The target, a monooxygenase from Roseobacteraceae: MITEIVTFKVPRTMPREAVLEAFEDSAAAWRAHPKLRRKAYLFDAEAGIAGGVYSWDSIADAKAAHGEDFLARVERVFGSRPTFQYFETPLIVENARDAG

The starting binder, a nanobody (VHH): EVQLVESGGGVVQPGGSLRLSCAASGFTISKRNMYWYRQAAGIERELIAAIYKGGYTSYVDSVKGRFTISRDNSENTMYLQMNSLRAEDTGLYYCATDKDPFSLSDEFYWGQGTLVTVSS

Folding the sequences together gives this model.
Amino acid sequence: MITEIVTFKVPRTMPREAVLEAFEDSAAAWRAHPKLRRKAYLFDAEAGIAGGVYSWDSIADAKAAHGEDFLARVERVFGSRPTFQYFETPLIVENARDAG
Amino acid sequence: EVQLVESGGGVVQPGGSLRLSCAASGFTISKRNMYWYRQAAGIERELIAAIYKGGYTSYVDSVKGRFTISRDNSENTMYLQMNSLRAEDTGLYYCATDKDPFSLSDEFYWGQGTLVTVSS
């Protein structure tokens, strides 16, 4: 299991509501992804940073999802380059409160 | 098929105004993000204005206060009102759209461009 952290700058002029709406709209495609176990969306409105924390089956799956097309899209729409961090994930703790 | 057709470009004097139109077909503009890009000679296209699905807008600093992006959902058409035009606004203006910049697939489409020339 691999954890991928992706962050990129978004325009500070992009309203929070527009960012949150875009997150919600994208969620269906991520829910349907056969290799993605979990995604947490990240947003820091003050710093103008958006991104995600992804749990993938493999690093190859992560890189396939965030390849050249993704980089071009972020540059084209937001004028920025994403940063990527990859971690082996040998242990996950999940508390039961999300089940209820 | 998705098509975007820009119009309204032309020659205008500094300080003048133009209104660009982007007629869309093959999709409903209120369900997508819509953008205006500008390309000056020898420079890559730059994003200058956006209108998002929810109606929120954003602008780069160089056009803020002078340009206004808007849309008419009943005519499936986006507009760019350009006021107080300057020589540096000269270039090709493209409308563009995507479904969702945070999604897996790239459904980004360009129009053909309309030329704006600001000269004395």
């Amino acid at each position: 299991m691999i954890t991928e952290i992706v962050t990129f700058k978004v325009p500070r002029t992009m309203p929070r509501e527009a960012v949150l709406e875009a997150f919600e709209d994208s969620a269906a495609a991520w829910r349907a992804h056969p290799k993605l176990r979990r995604k947490a969306y990240l947003f820091d409105a003050e710093a103008g940073i958006a991104g995600g924390v992804y749990s993938w089956d493999s690093i190859a799956d992560a890189k396939a999802a965030h390849g050249e097309d993704f980089l071009a899209r972020v540059e084209r729409v937001f004028g920025s380059r994403p940063t990527f961090q990859y971690f082996e994930t040998p242990l996950i703790v999940e508390n039961a409160r999300d089940a209820g | 098929e998705v098509q975007l057709v820009e119009s309204g470009g032309g020659v205008v004097q500094p300080g003048g105004s133009l209104r660009l139109s982007c007629a869309a077909s093959g999709f409903t503009i209120s369900k997508r993000n819509m953008y205006w890009y500008r390309q000056a000679a020898g420079i890559e296209r730059e994003l200058i204005a956006a209108i998002y699905k929810g109606g929120y807008t954003s602008y780069v600093d160089s056009v803020k206060g002078r340009f206004t992006i808007s849309r008419d959902n009943s005519e499936n058409t986006m507009y760019l009102q350009m006021n107080s035009l300057r020589a540096e606004d000269t270039g090709l203006y493209y409308c563009a759209t995507d479904k969702d910049p945070f999604s897996l697939s790239d459904e980004f489409y360009w129009g053909q461009g309309t030329l704006v020339t600001v000269s004395s």

The site is mostly helical. One side carries target A18, the acidic E21 and D25, and S26, A28, A29 and W30, flanked by loop residues T13, M14, P15 and H33. The other carries target D69, A72, R73, R76 and V77.

All complexes here are modelled, and every binding outcome is a prediction drawn from them. Numbering runs sequentially along each chain and follows no antibody scheme. Every swap is made in the binder, on the best sequence so far, called the working design.

Binder G54 in CDR2 hydrogen-bonds through its backbone to target E21, while P101 in CDR3 does the same to target R73 and rests against V77 and F78. Does G54A with P101A leave binding unchanged?

No, predicted binding goes down, and the start remains the working design. The variant cannot be placed reliably. Glycine and proline each shape a backbone in ways alanine does not, so either swap could disturb its loop.

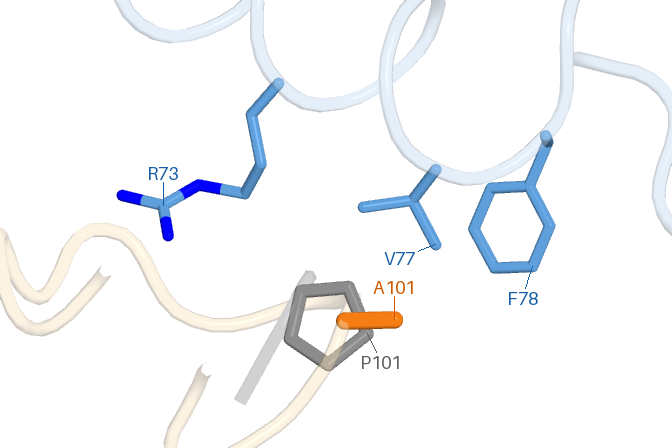
Binder swap P101A near target R73, V77 and F78, with the old side chain gray, the new one orange and target residues blue. Here and below, any dashes link polar atoms that lie close in one sampled model; the description keeps to bonds found in a majority of the models.

In CDR2, binder Y56 lies against target P15, E17 and A18, and binder S58 touches target T13. Is Y56H with S58V enhancing, neutral or detrimental?

Detrimental to computed affinity, so neither swap is kept. No dependable pose emerges. Histidine may cover the target less well than tyrosine, but the valine could also be responsible.

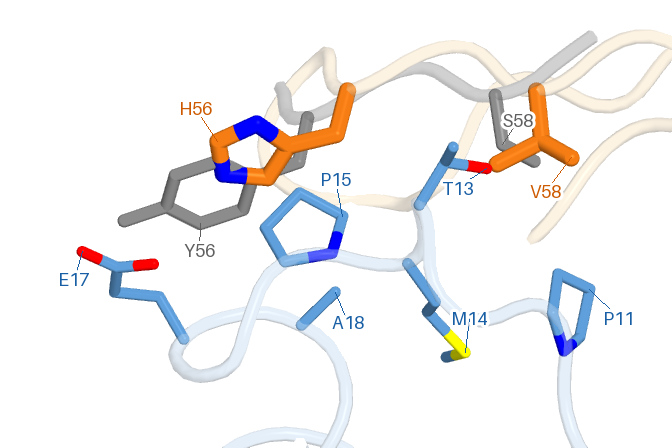
Binder swaps Y56H and S58V near target T13, M14, P15, E17 and A18.

Binder L104 in CDR3 nestles against target A29, W30 and H33. Does L104W make a better or a worse binder?

A far worse binder, by prediction, and the swap is dropped. The model settles on no clear arrangement, plausibly because tryptophan's rigid ring system is too large for the space leucine occupies.

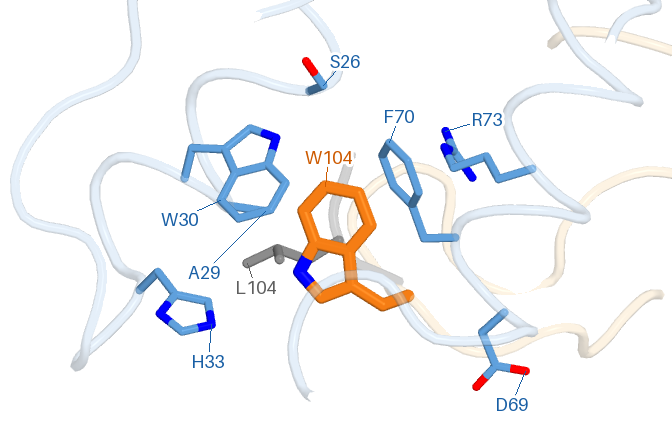
Binder swap L104W among target S26, A29, W30, H33 and R73.

Binder K53 in CDR2 lies against target D25 and forms a salt bridge with it. Before K53D goes on the order sheet, does it hurt binding?

Yes, predicted binding suffers badly, so lysine stays. There is no trustworthy pose to inspect, but the likely cause is charge reversal, which puts an acid beside target E21 and D25.

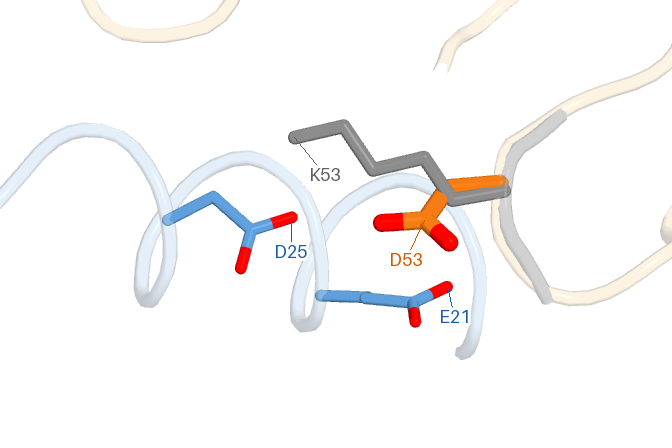
Binder swap K53D, laid onto the earlier design's pose, with target E21 and D25.

Binder N33 in CDR1 has no steady contact with the target, while D106 in CDR3 forms a salt bridge with target R76. Is N33R with D106S harmful or helpful?

Very helpful, the prediction says, and this becomes the working design. Binder R33 forms salt bridges with target E21 and D25 and touches V77, though it sits near the like charge of target R73. Binder S106 hydrogen-bonds to the backbone of target D69.

The pose also shifts. Binder Y35 moves from target V77 to R76, binder Y37 lets go of that arginine, and binder Y52 gains contact with target E21 and a hydrogen bond to the V77 backbone. The new charge pairing may contribute, but the gain belongs to the swaps jointly.

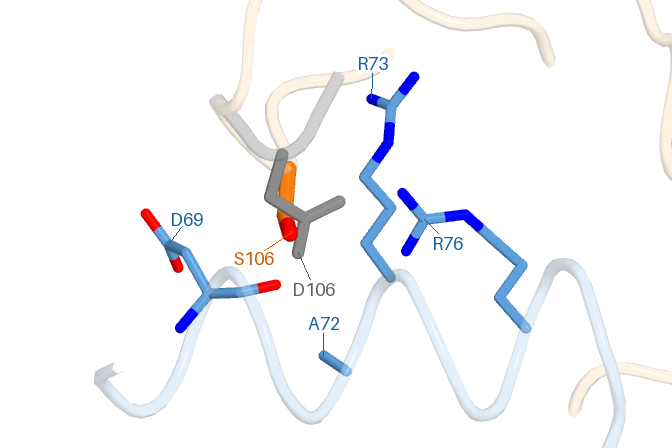
Binder swap D106S near target D69, A72, R73 and R76.

Binder K53 now meets target E21 as well as pairing with D25, and binder Y56 covers target M14, P15 and A18. Where does a design with K53S and Y56R stand relative to the working design?

Far behind it in predicted binding, and it is set aside. Its placement is uncertain. Serine removes a charge that faced acids, while arginine adds one over a nonpolar patch, and either could be costly.

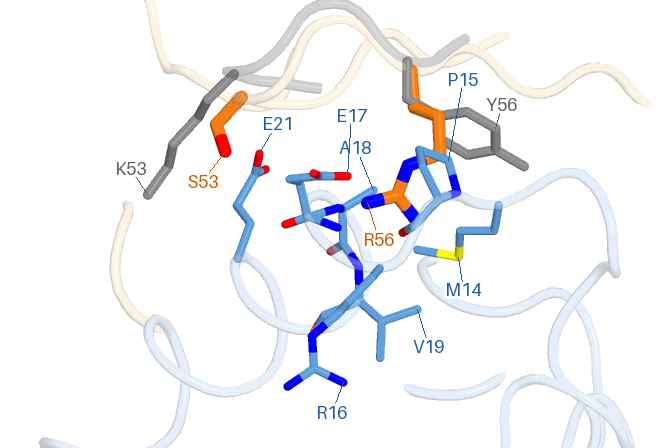
Binder swaps Y56R and K53S, laid onto the earlier design's pose, with target M14, P15, A18 and E21.

In CDR3, binder F102 leans on target D25, and binder S106 bonds to the backbone of target D69. Does F102N with S106D leave binding unchanged?

Yes, computed binding is about the same, and the working design stands. Binder N102 only grazes the target around D25. Binder D106 regains its salt bridge with target R76 but also presses close to the acidic D69, so attraction and repulsion may cancel.

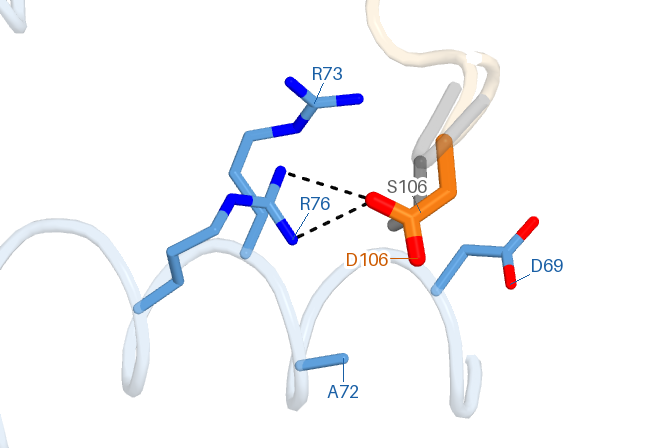
Binder swap S106D near target D69, A72, R73 and R76.

Binder K53 touches target E21, bonds to it through the backbone, and pairs with target D25. How would you classify K53N: enhancing, neutral or detrimental?

Detrimental to predicted affinity, so it is not kept. Binder N53 preserves the contacts with target E21 but loses the salt bridge to D25, which suggests that the charged tip of lysine matters.

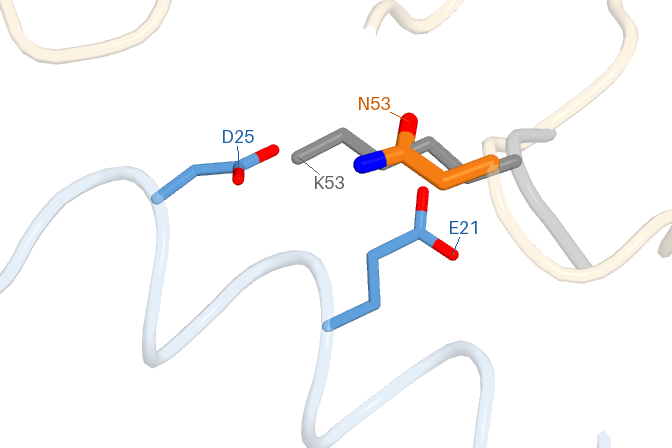
Binder swap K53N beside target E21 and D25.

In CDR3, binder D98 forms a salt bridge with target R76, and binder L104 now sits against target S26, A29 and W30. Does D98N with L104I give a better or a worse binder?

A much worse one in the model, with no reliable pose, and both swaps are discarded. Asparagine gives up the charge, and isoleucine branches nearer the backbone than leucine and may fit poorly. Their effects cannot be separated here.

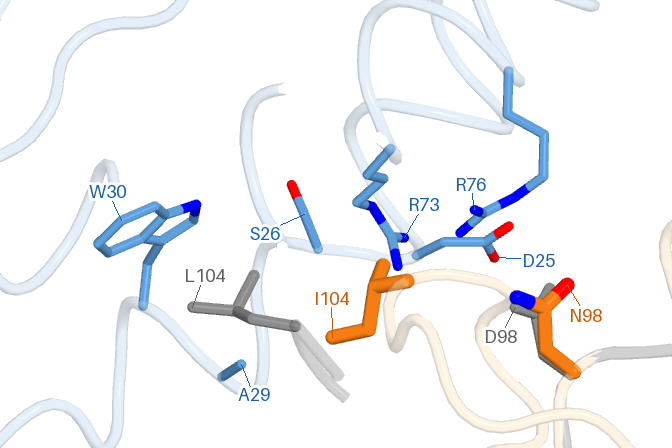
Binder swaps L104I and D98N, laid onto the earlier design's pose, with target S26, A29, W30 and R76.

The ring of binder F102 rests on target D25. Would ordering F102G, which removes the side chain entirely, hurt binding?

No, it is predicted to be essentially neutral, and the working design keeps phenylalanine. Binder G102 makes a backbone-to-backbone hydrogen bond with target A29. The ring probably contributes little in this pose, or the new bond makes up for it.

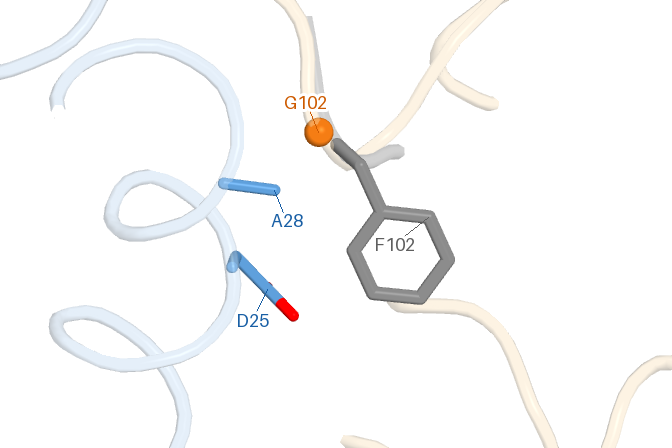
Binder swap F102G beside target D25 and A28.

Binder Y56 lies over target M14, P15 and A18, and binder F102 still touches target D25. Is Y56F with F102M harmful or helpful?

Harmful, going by the prediction, so neither is carried forward. Binder F56 keeps the same partners and adds target T13, while binder M102 touches target A28. These contacts do not explain the drop. The tolerance of position 102 elsewhere casts suspicion on the lost tyrosine hydroxyl, but does not clear methionine.

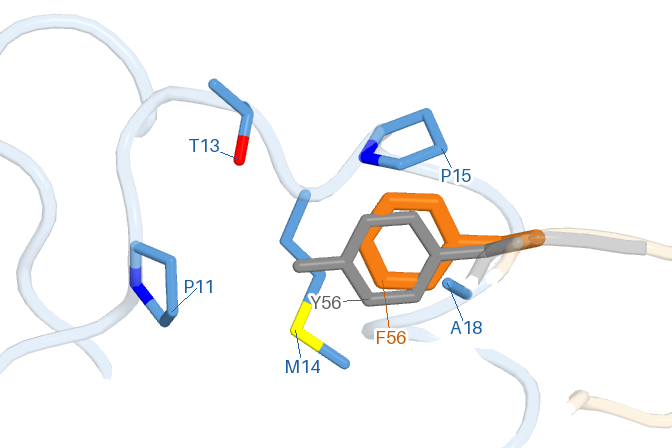
Binder swap Y56F near target T13, M14, P15 and A18.

Binder F108 in CDR3 lies against target R76. Where does the F108E design stand relative to the working design?

Level with it in computed binding, so the swap is not adopted. Binder E108 keeps touching target R76 and adds a salt bridge. Nearby, binder S105 gains a backbone hydrogen bond to target R73, and binder S106 switches from the backbone of target D69 to its side chain. The cost of taking water away from glutamate may offset these gains.

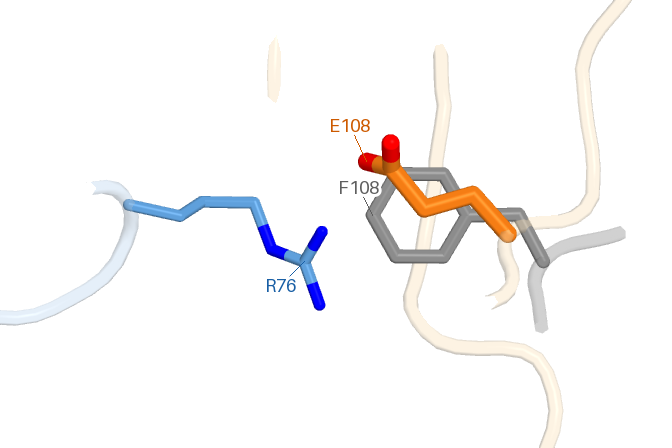
Binder swap F108E beside target R76.

Binder Y52 in CDR2 touches target M14 and E21 and hydrogen-bonds to the backbone of target V77. Does Y52N leave binding unchanged?

No, predicted binding goes up, and Y52N joins the working design. Binder N52 gives up target M14 and V77 but stays against E21 and now hydrogen-bonds to it. Binder F102 also gains contact with target A28, and binder S106 with target D69. A compact amide may suit the glutamate better than a bulky ring does.

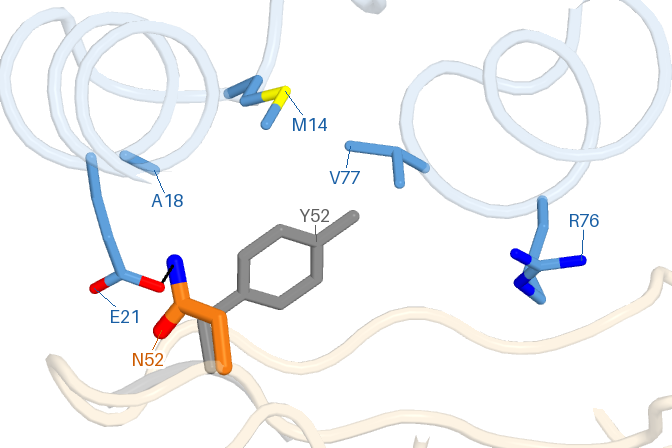
Binder swap Y52N among target M14, A18, E21, R76 and V77.

Binder Y56 still covers target M14, P15 and A18. Is Y56R on its own enhancing, neutral or detrimental?

Strongly detrimental to modelled affinity, so tyrosine stays. No convincing pose is found. This largely nonpolar patch probably prefers a broad ring to a flexible, charged side chain.

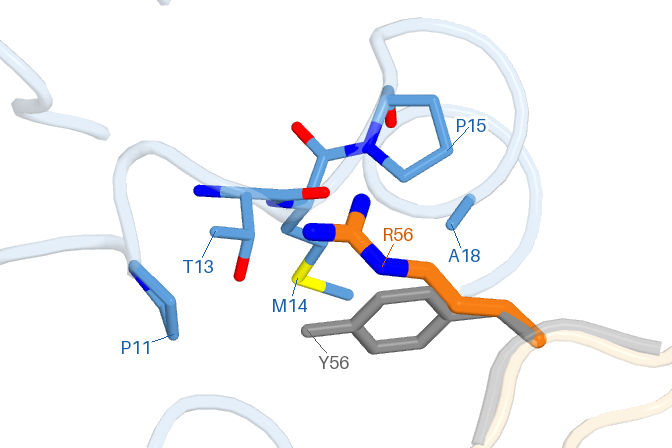
Binder swap Y56R, laid onto the earlier design's pose, with target T13, M14, P15 and A18.

Binder K53 continues to contact target E21 and pair with target D25. Does K53R turn this into a better or a worse binder?

Neither; it is expected to stay comparable, and lysine is retained. Binder R53 reproduces the contacts with target E21 and the salt bridge to D25, suggesting that either long, positive side chain serves.

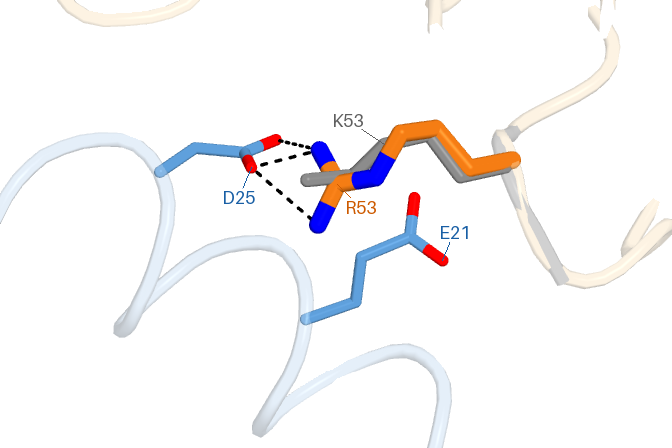
Binder swap K53R beside target E21 and D25.

In the working design as now modelled, binder R33 rests on target V77 without its earlier salt bridges, and binder S105 in CDR3 merely brushes target D69, R73 and R76. Before R33Q with S105N is ordered, does the pair hurt binding?

Yes, predicted binding falls sharply, and the pair is rejected. Binder Q33 hardly reaches target R76 and V77, binder N105 makes a backbone hydrogen bond to target R73, and binder N52 no longer sits snugly against target E21. Losing arginine's reach and its charge near the target's acids is a plausible cause, though S105N may share the blame.

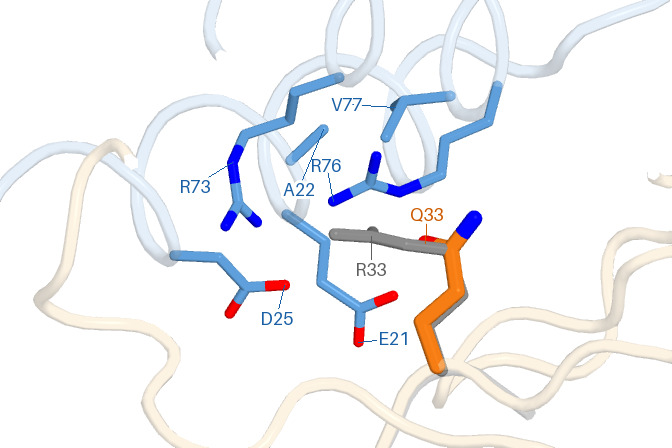
Binder swap R33Q among target E21, D25, R73, R76 and V77.

The ring of binder F108 still lies against target R76. Is F108L harmful or helpful?

Helpful, by prediction, and F108L enters the working design. Binder L108 keeps that contact, while binder Y37 takes over from Y35 in hydrogen-bonding to target R76. Binder S106 gains backbone and side-chain hydrogen bonds to target D69. Meanwhile, binder F102 leaves target A28, and binder S103 loses a backbone bond to target R73. The smaller leucine may let its neighbours settle more favorably.

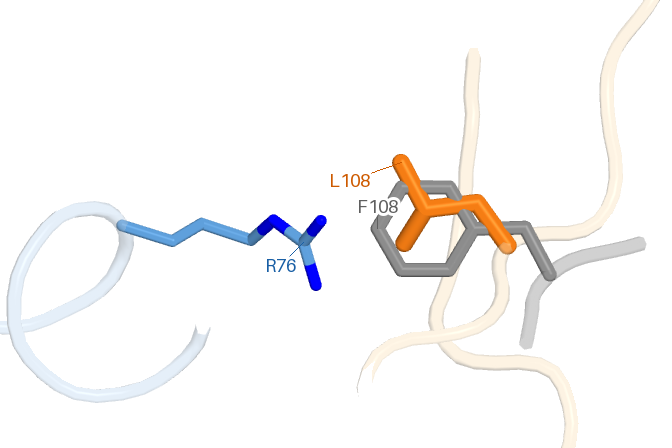
Binder swap F108L beside target R76.

Binder K53 retains its contacts with target E21 and its salt bridge to D25. Where does the K53H design stand relative to the working design?

Behind it in predicted binding, so lysine remains. Binder H53 hydrogen-bonds to target E21 and D25 but forms no salt bridge, and binder S106 loses its backbone bond to target D69. Histidine is mostly uncharged at neutral pH, and its hydrogen bonds apparently do not replace the charge pair.

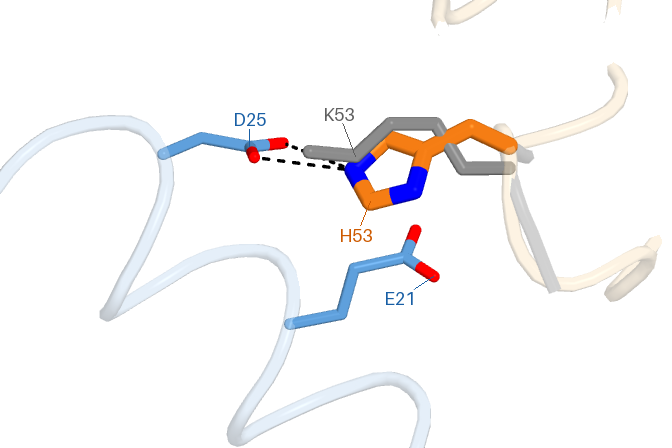
Binder swap K53H beside target E21 and D25.

The best design of the series carries N33R, Y52N, D106S and F108L. It is predicted to bind far better than the start, and its interface is modelled with confidence.

Its sequence: EVQLVESGGGVVQPGGSLRLSCAASGFTISKRRMYWYRQAAGIERELIAAINKGGYTSYVDSVKGRFTISRDNSENTMYLQMNSLRAEDTGLYYCATDKDPFSLSSELYWGQGTLVTVSS

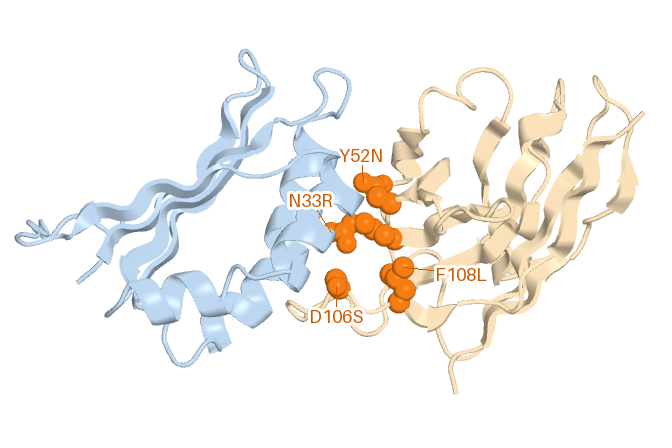
The whole final complex, with the target pale blue, the binder pale orange and the side chains that differ from the start as orange spheres.

At the target's acidic E21 and D25, the predictions favor a long, positive side chain at binder position 53. Lysine and arginine do about equally well, asparagine and histidine fall short, and aspartate is far worse. Next door they favor asparagine over tyrosine at 52, while the backbone of binder G54 also bonds to target E21. Arginine at binder 33, resting on target V77, appears valuable, although it is only ever changed alongside another residue.

The target's nonpolar patches are best served by binder Y56 over M14, P15 and A18, and by binder L104 against A29 and W30. Arginine at 56 and tryptophan at 104 each bring a large predicted loss on their own and are best avoided.

Around target R76, the favored arrangement has binder D98 supplying the opposite charge, Y37 a hydrogen bond, and Y35, L47 and L108 the packing, with the small, polar binder S106 bonding to target D69. Binder position 102 can do without its side chain. An added salt bridge is no guarantee of improvement: at binder 108, glutamate only matches phenylalanine, and the predictions favor leucine.